# Side-chain choices for a minibinder against a Chloroflexota DUF192 domain-containing protein

Target, possibly one domain of the full protein: MPSLQIQNLTQPLAQPLNAKYCDTFLCQFRGLMFRRDLATDEGLLLVQKRENRTESAIHMLFMLIDLTVVWIDASYHIVDVKLAQRWHLAYAPQSPAKYVLELPVDRFSEFKIGDQLQFNETNLD

Starting minibinder, 79 residues: QSPYEEAKEKFEEIMDLLEAYVADPSVDKNGIASQIDEYARSKNPYLRNMGKLLKFALRQFMPGVFDFDTSTDADAAAN

This is the structural model for those sequences.
């Protein structure tokens, strides 16, 4: 799976963030299930076909770790940010999202509703 | 090996098989379905519940692709 470097254009991130690009059913089902840890610069980017509130919902079943969850619209603005507790059934954003970014809990303060993000490929021609 | 670690190993194995099937439909999908059914009957509660979740998800998002044993669904309701 390709990785993307995530930048926050509204406020600089404390350190780099590289997210695995995850746009298939199997990738999204696997998610971060059974992971014991997540590196501080590591993330998972769930990519939906369209901007939608219900389709961008996530579950935390079979998780060993809690997450920061960032919901992002098709224009790359953050529309919701939550701390998601392991083993909770579901979390959904307050507004429609196309992207869901799953991060370590210690990155929570670096993302606020209304921030503009930028996704960059880590590999150029 | 703990029951959770067993479930993790089996989860990674079956997800790799599912990805192989999606990439190449000639992969034995009946073997995959049988393996998931076996997980859903496991005495290991993590593996059993992971198998049931996976069966539910595959029926929802890949309808008609896998032939699962439906008898475990009815028996599992008692858990």

The site is largely hydrophobic. Target F25, L26, F29 and R30 are helical, while target M33, F34, R36, H59, F62, L64 and W87 lie in loops. The binder meets them mainly through helices 1 and 3. All structures and binding outcomes here are computed, not measured in a lab. Each round starts from the best design so far, the baseline.

## Helix 3 and the target's phenylalanines

Round 1 pairs K8T with A57I, which, per the model, probably impairs recognition of the target severely. In the baseline, binder K8 on helix 1 rests against target F34, and binder A57 on helix 3 meets target F25 and F29. The variant yields no reliable pose. Branched isoleucine may be too bulky for alanine's place, but either substitution could be responsible.

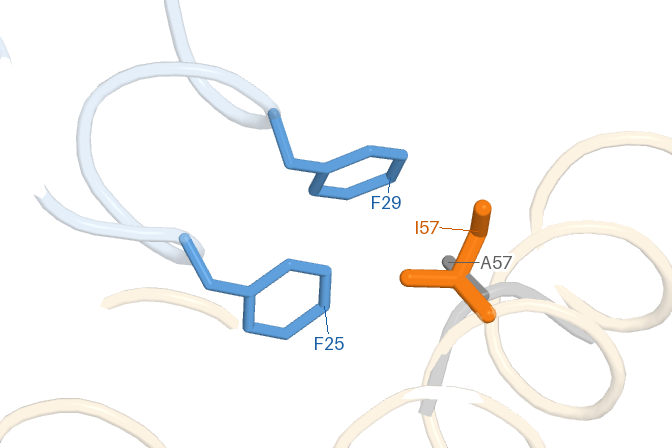
A57I beside target F25 and F29, with the old side chain gray, the new one orange and target residues blue. Only one of the repeated predictions is pictured each time, with dashes for its possible hydrogen bonds; the text goes by what most predictions agree on, which may be fewer bonds.

The short version for N49L in round 2: likely much better predicted binding. On binder helix 3, asparagine only grazes target F62, whereas leucine packs against it, and binder Y46 now reaches that ring too. Covering an aromatic surface with hydrocarbon plausibly outweighs two losses, binder D16's salt bridge to target R30 and binder L53's contact with target F62. N49L joins the baseline.

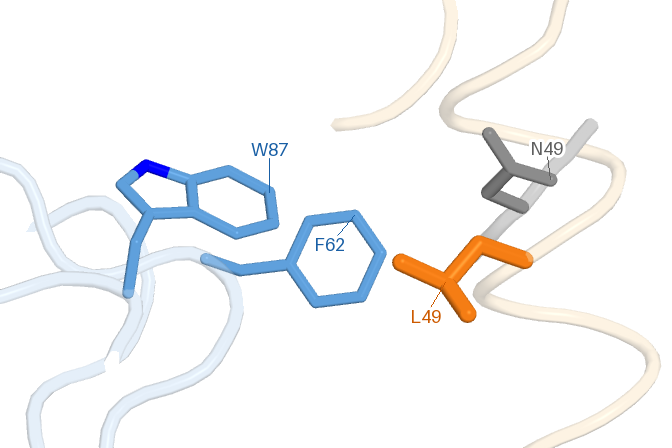
N49L with target F62 and W87.

In round 3, L49Y plus A57M is predicted to be very harmful to binding. Both positions keep their partners: target F62 for binder 49, target F25 and F29 for binder 57. Binder D16 regains its salt bridge, but binder E19 stops packing against target L26, and binder M50 leaves target F34. The larger side chains may shift how the helices sit, though their effects can't be separated.

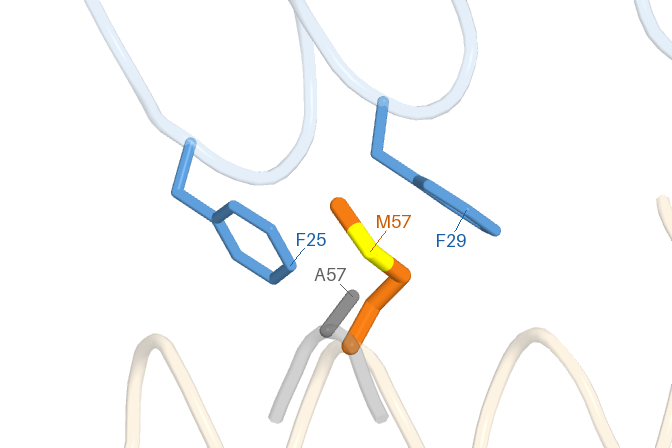
A57M with target F25 and F29.

Given L54F in round 4, the binder is expected to bind about as strongly. Either side chain lies against target F29 from helix 3. Binder L53 regains target F62 while binder M15 loses target R30. The ring seems to fit without adding much, so the baseline keeps leucine.

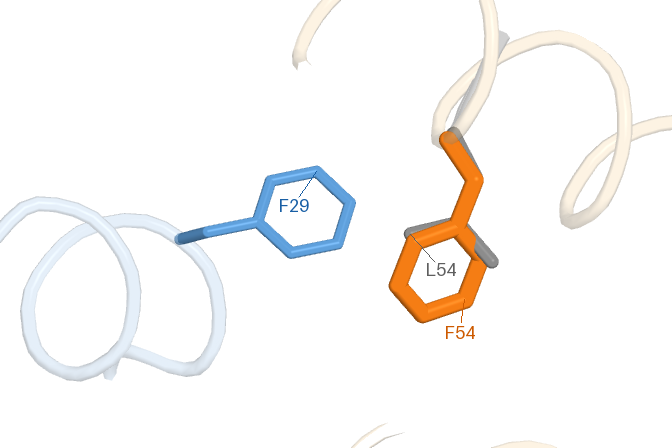
L54F with target F29.

## Helix 1 and the surface around target R30

Round 5 combines F11D and L18R, and the model says recognition probably suffers badly. Binder F11 normally spans target F29, R30, M33 and F34, while binder L18 covers target L26. Neither replacement holds a consistent contact, and the binder adopts another pose. Placing charges against hydrophobic patches is the likely problem, though the share of each is unknown.

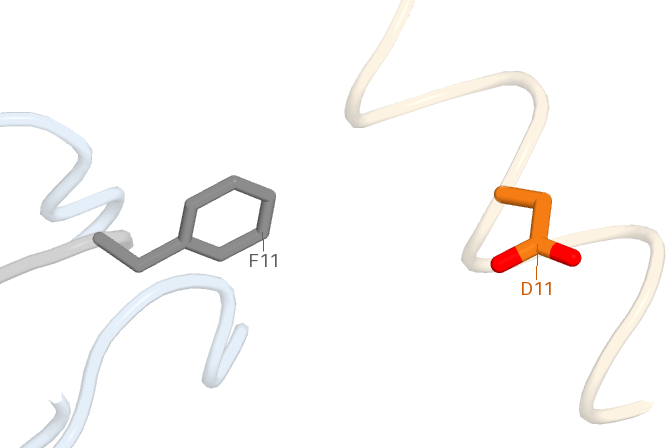
F11D with the old binder overlaid on the new pose, and no target residue near enough to draw.

For F11L in round 6, the short version is much worse predicted binding. Leucine retains target M33 and F34 but misses target F29 and R30, and binder M50 loses target F34. Hydrophobicity alone appears insufficient here: phenylalanine's longer, flat side chain can bridge the target's helix and adjoining loop.

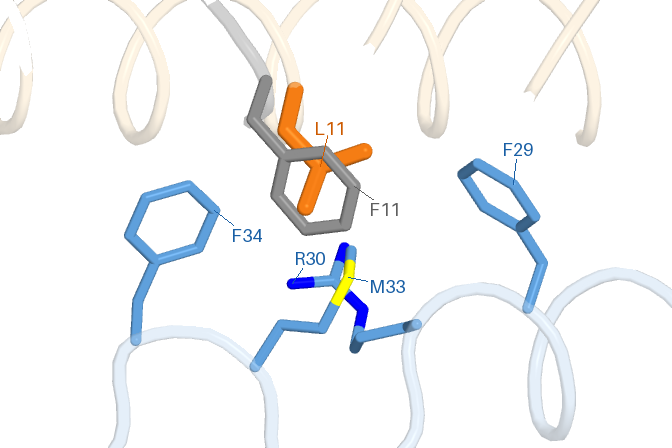
F11L with target F29, R30, M33 and F34.

Round 7, F11W with L58I, is computed to be very damaging to binding. The baseline has binder F11 in its broad patch and binder L58, on helix 3, against target F25, but the variant can't be placed with confidence. Tryptophan may be oversized, or isoleucine's branching near the backbone may suit the helix poorly.

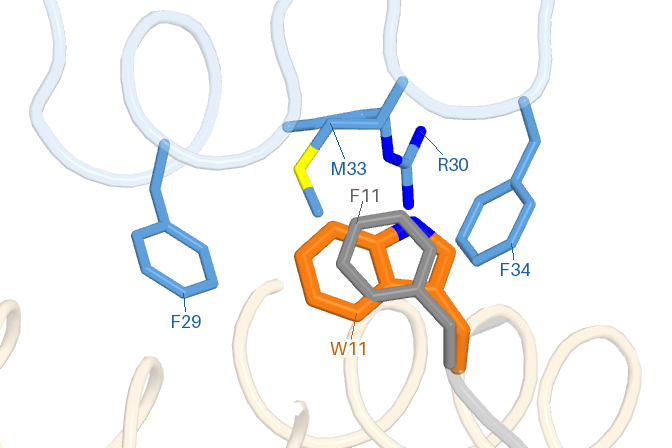
F11W with target F29, R30, M33 and F34.

If the binder takes E19L, as in round 8, it is predicted to bind far less strongly. Leucine preserves the packing against target L26 but cannot replace glutamate's salt bridge to target R30. Binder E12's bridge to that arginine also goes, as does binder M50's contact with target F34. Glutamate seems to do two jobs, with its methylenes against the leucine and its carboxylate on the arginine.

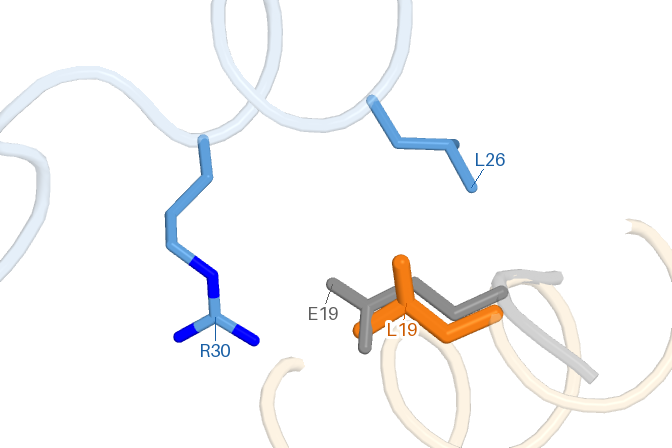
E19L with target L26 and R30.

## Along helix 3, from target F25 to F62

Per the model, F61M in round 9 probably leaves recognition intact. Methionine takes over the contact with target F25 at the end of binder helix 3, so an aromatic partner appears unnecessary there. The baseline keeps F61.

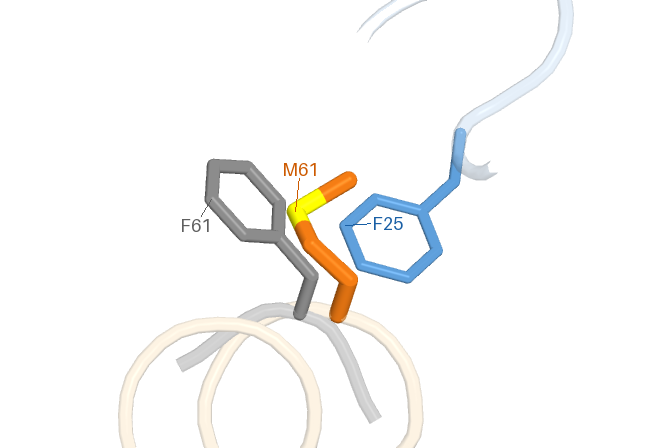
F61M with target F25.

The short version for round 10, L49F plus L53R: likely far worse binding in the model. The baseline's L49 and L53 cover target F62 and F29, respectively, and no dependable pose emerges once they are replaced. Partly burying arginine could be costly, and a ring at binder 49 could crowd the site. Like tyrosine earlier, though, that ring comes with a second substitution.

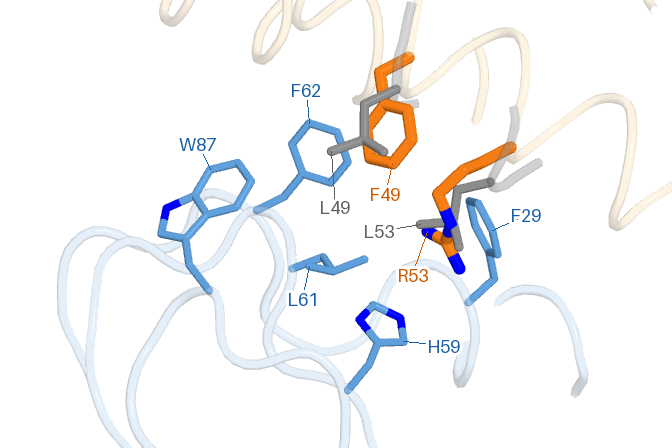
L53R and L49F with target F29, H59, L61, F62 and W87.

## The target's loops and neighboring helix

In round 11, Y4L is predicted to benefit binding. Near the start of binder helix 1, tyrosine packs against target F34, L64 and W87 and hydrogen-bonds to the backbone of target F62. Leucine merely brushes target F34 and L64, while binder L53 picks up target F62. These contacts don't readily explain the gain, though removing bulk may let the rest settle better. Y4L is carried forward.

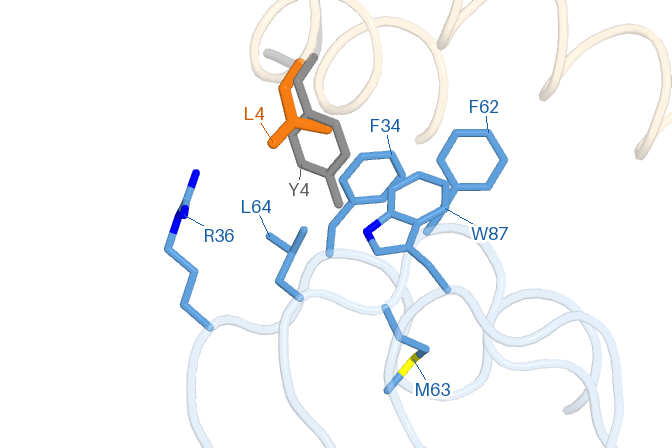
Y4L with target F34, R36, F62, M63, L64 and W87.

With L54F on this baseline in round 12, the binder is expected to bind about as strongly. Phenylalanine takes over leucine's contact with target F29, while binder F11 loses its own contact there. As in round 4, the extra size seems only tolerated, and L54 stays.

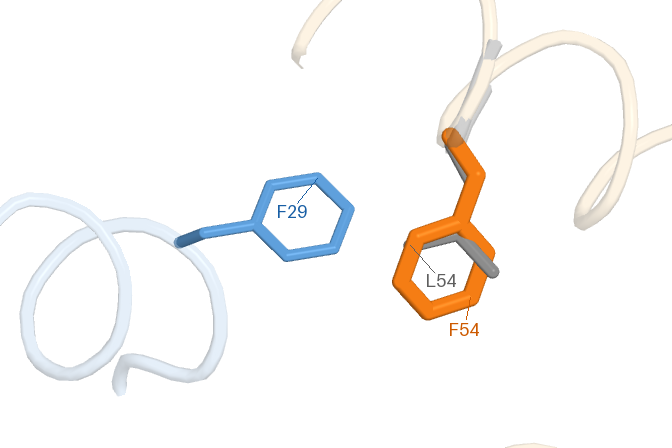
L54F beside target F29.

Round 13 brings L49K and A78E, which the model suggests probably impair recognition. Lysine still lies against target F62, and binder position 78, on helix 4, has no lasting target contact either way. Binder D16 regains its bridge to target R30. A charged side chain plausibly covers the aromatic ring less well than leucine, but an indirect effect of A78E can't be excluded.

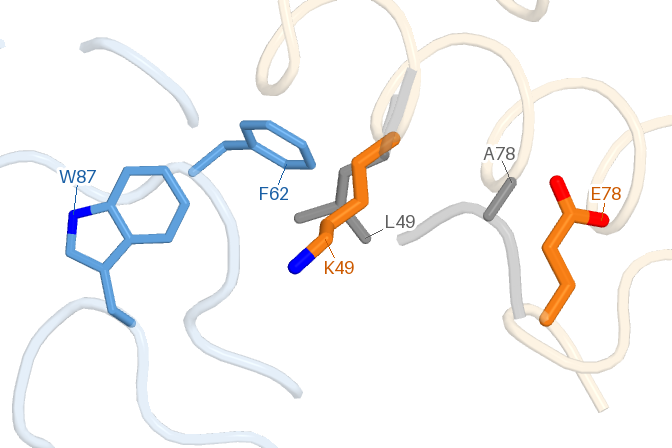
L49K and A78E, with target F62 and W87 drawn.

L18Y in round 14, in short: likely worse predicted binding. On binder helix 1, tyrosine keeps target L26 and adds target F25, and binder L4 gains target W87. However, binder E19 loses its bridge to target R30, and binder V22 comes off target L26. The ring may gain its contact at its neighbors' expense.

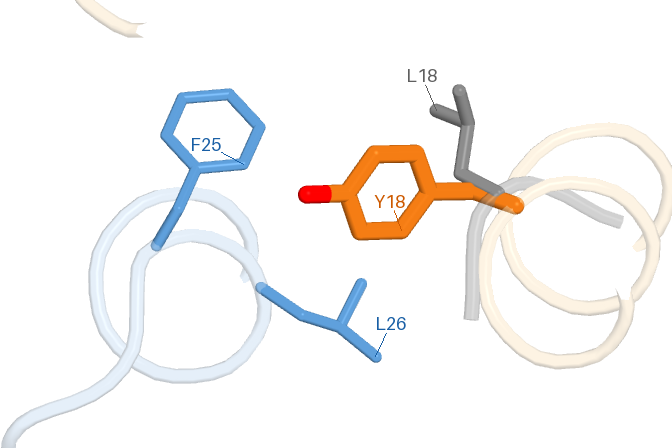
L18Y with target F25 and L26.

For binding, A7L in round 15 is modelled as very harmful. Alanine on binder helix 1 sits against target F34. Leucine reaches both target F34 and F62, while binder M50 loses target F34. I read this as a tight spot where a larger residue acts as a wedge.

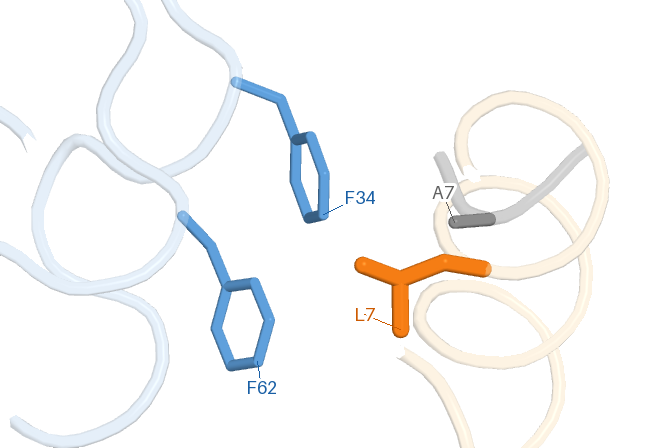
A7L with target F34 and F62.

If the binder takes M50L and F61G, as in round 16, it is predicted to bind more strongly. On helix 3, binder L50 keeps methionine's contact with target F62 but not target F34, and binder G61 hardly reaches target F25, which phenylalanine covered. The contacts don't account for the improvement, and neither substitution can take sole credit. The result also cautions against blaming earlier setbacks on binder 50 losing target F34. Both substitutions enter the baseline.

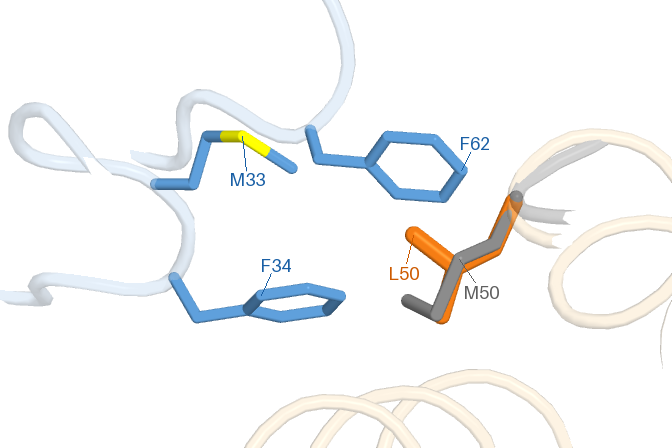
M50L with target M33, F34 and F62.

## The whole interface

The best design overall carries Y4L, N49L, M50L and F61G. It ranks far above the start in predicted binding, and its interface is modelled with confidence.

Its sequence: QSPLEEAKEKFEEIMDLLEAYVADPSVDKNGIASQIDEYARSKNPYLRLLGKLLKFALRQGMPGVFDFDTSTDADAAAN

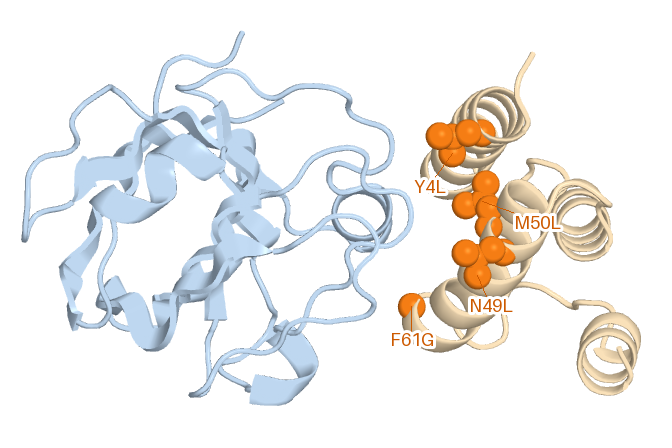
The whole final complex, with the target pale blue, the binder pale orange and side chains that differ from the start as orange spheres.

On binder helix 1, the predictions favor phenylalanine at 11 against target R30, M33 and F34, a small alanine at 7 beside target F34, and leucine at 18 on target L26. They also favor glutamate at 19, which joins binder E12 in pairing with target R30. Binder E5 bridges to target R36, and binder K8, M15 and V22 add packing, though none of these four is tested alone.

On binder helix 3, they favor a mostly aliphatic face against the target's rings, above all leucine at 49 on target F62. Binder Y46, L50, L53, A57 and L58 fill out that face. Binder 54 accepts leucine or phenylalanine, and neither binder 61 nor binder 4 on helix 1 needs a ring.

The predictions argue against extra bulk at binder 7 or 18, replacing F11, or giving up E19's charge. Larger residues at binder 57, aromatics at 49 and new charges on the hydrophobic face also look risky, although that evidence comes only from paired substitutions.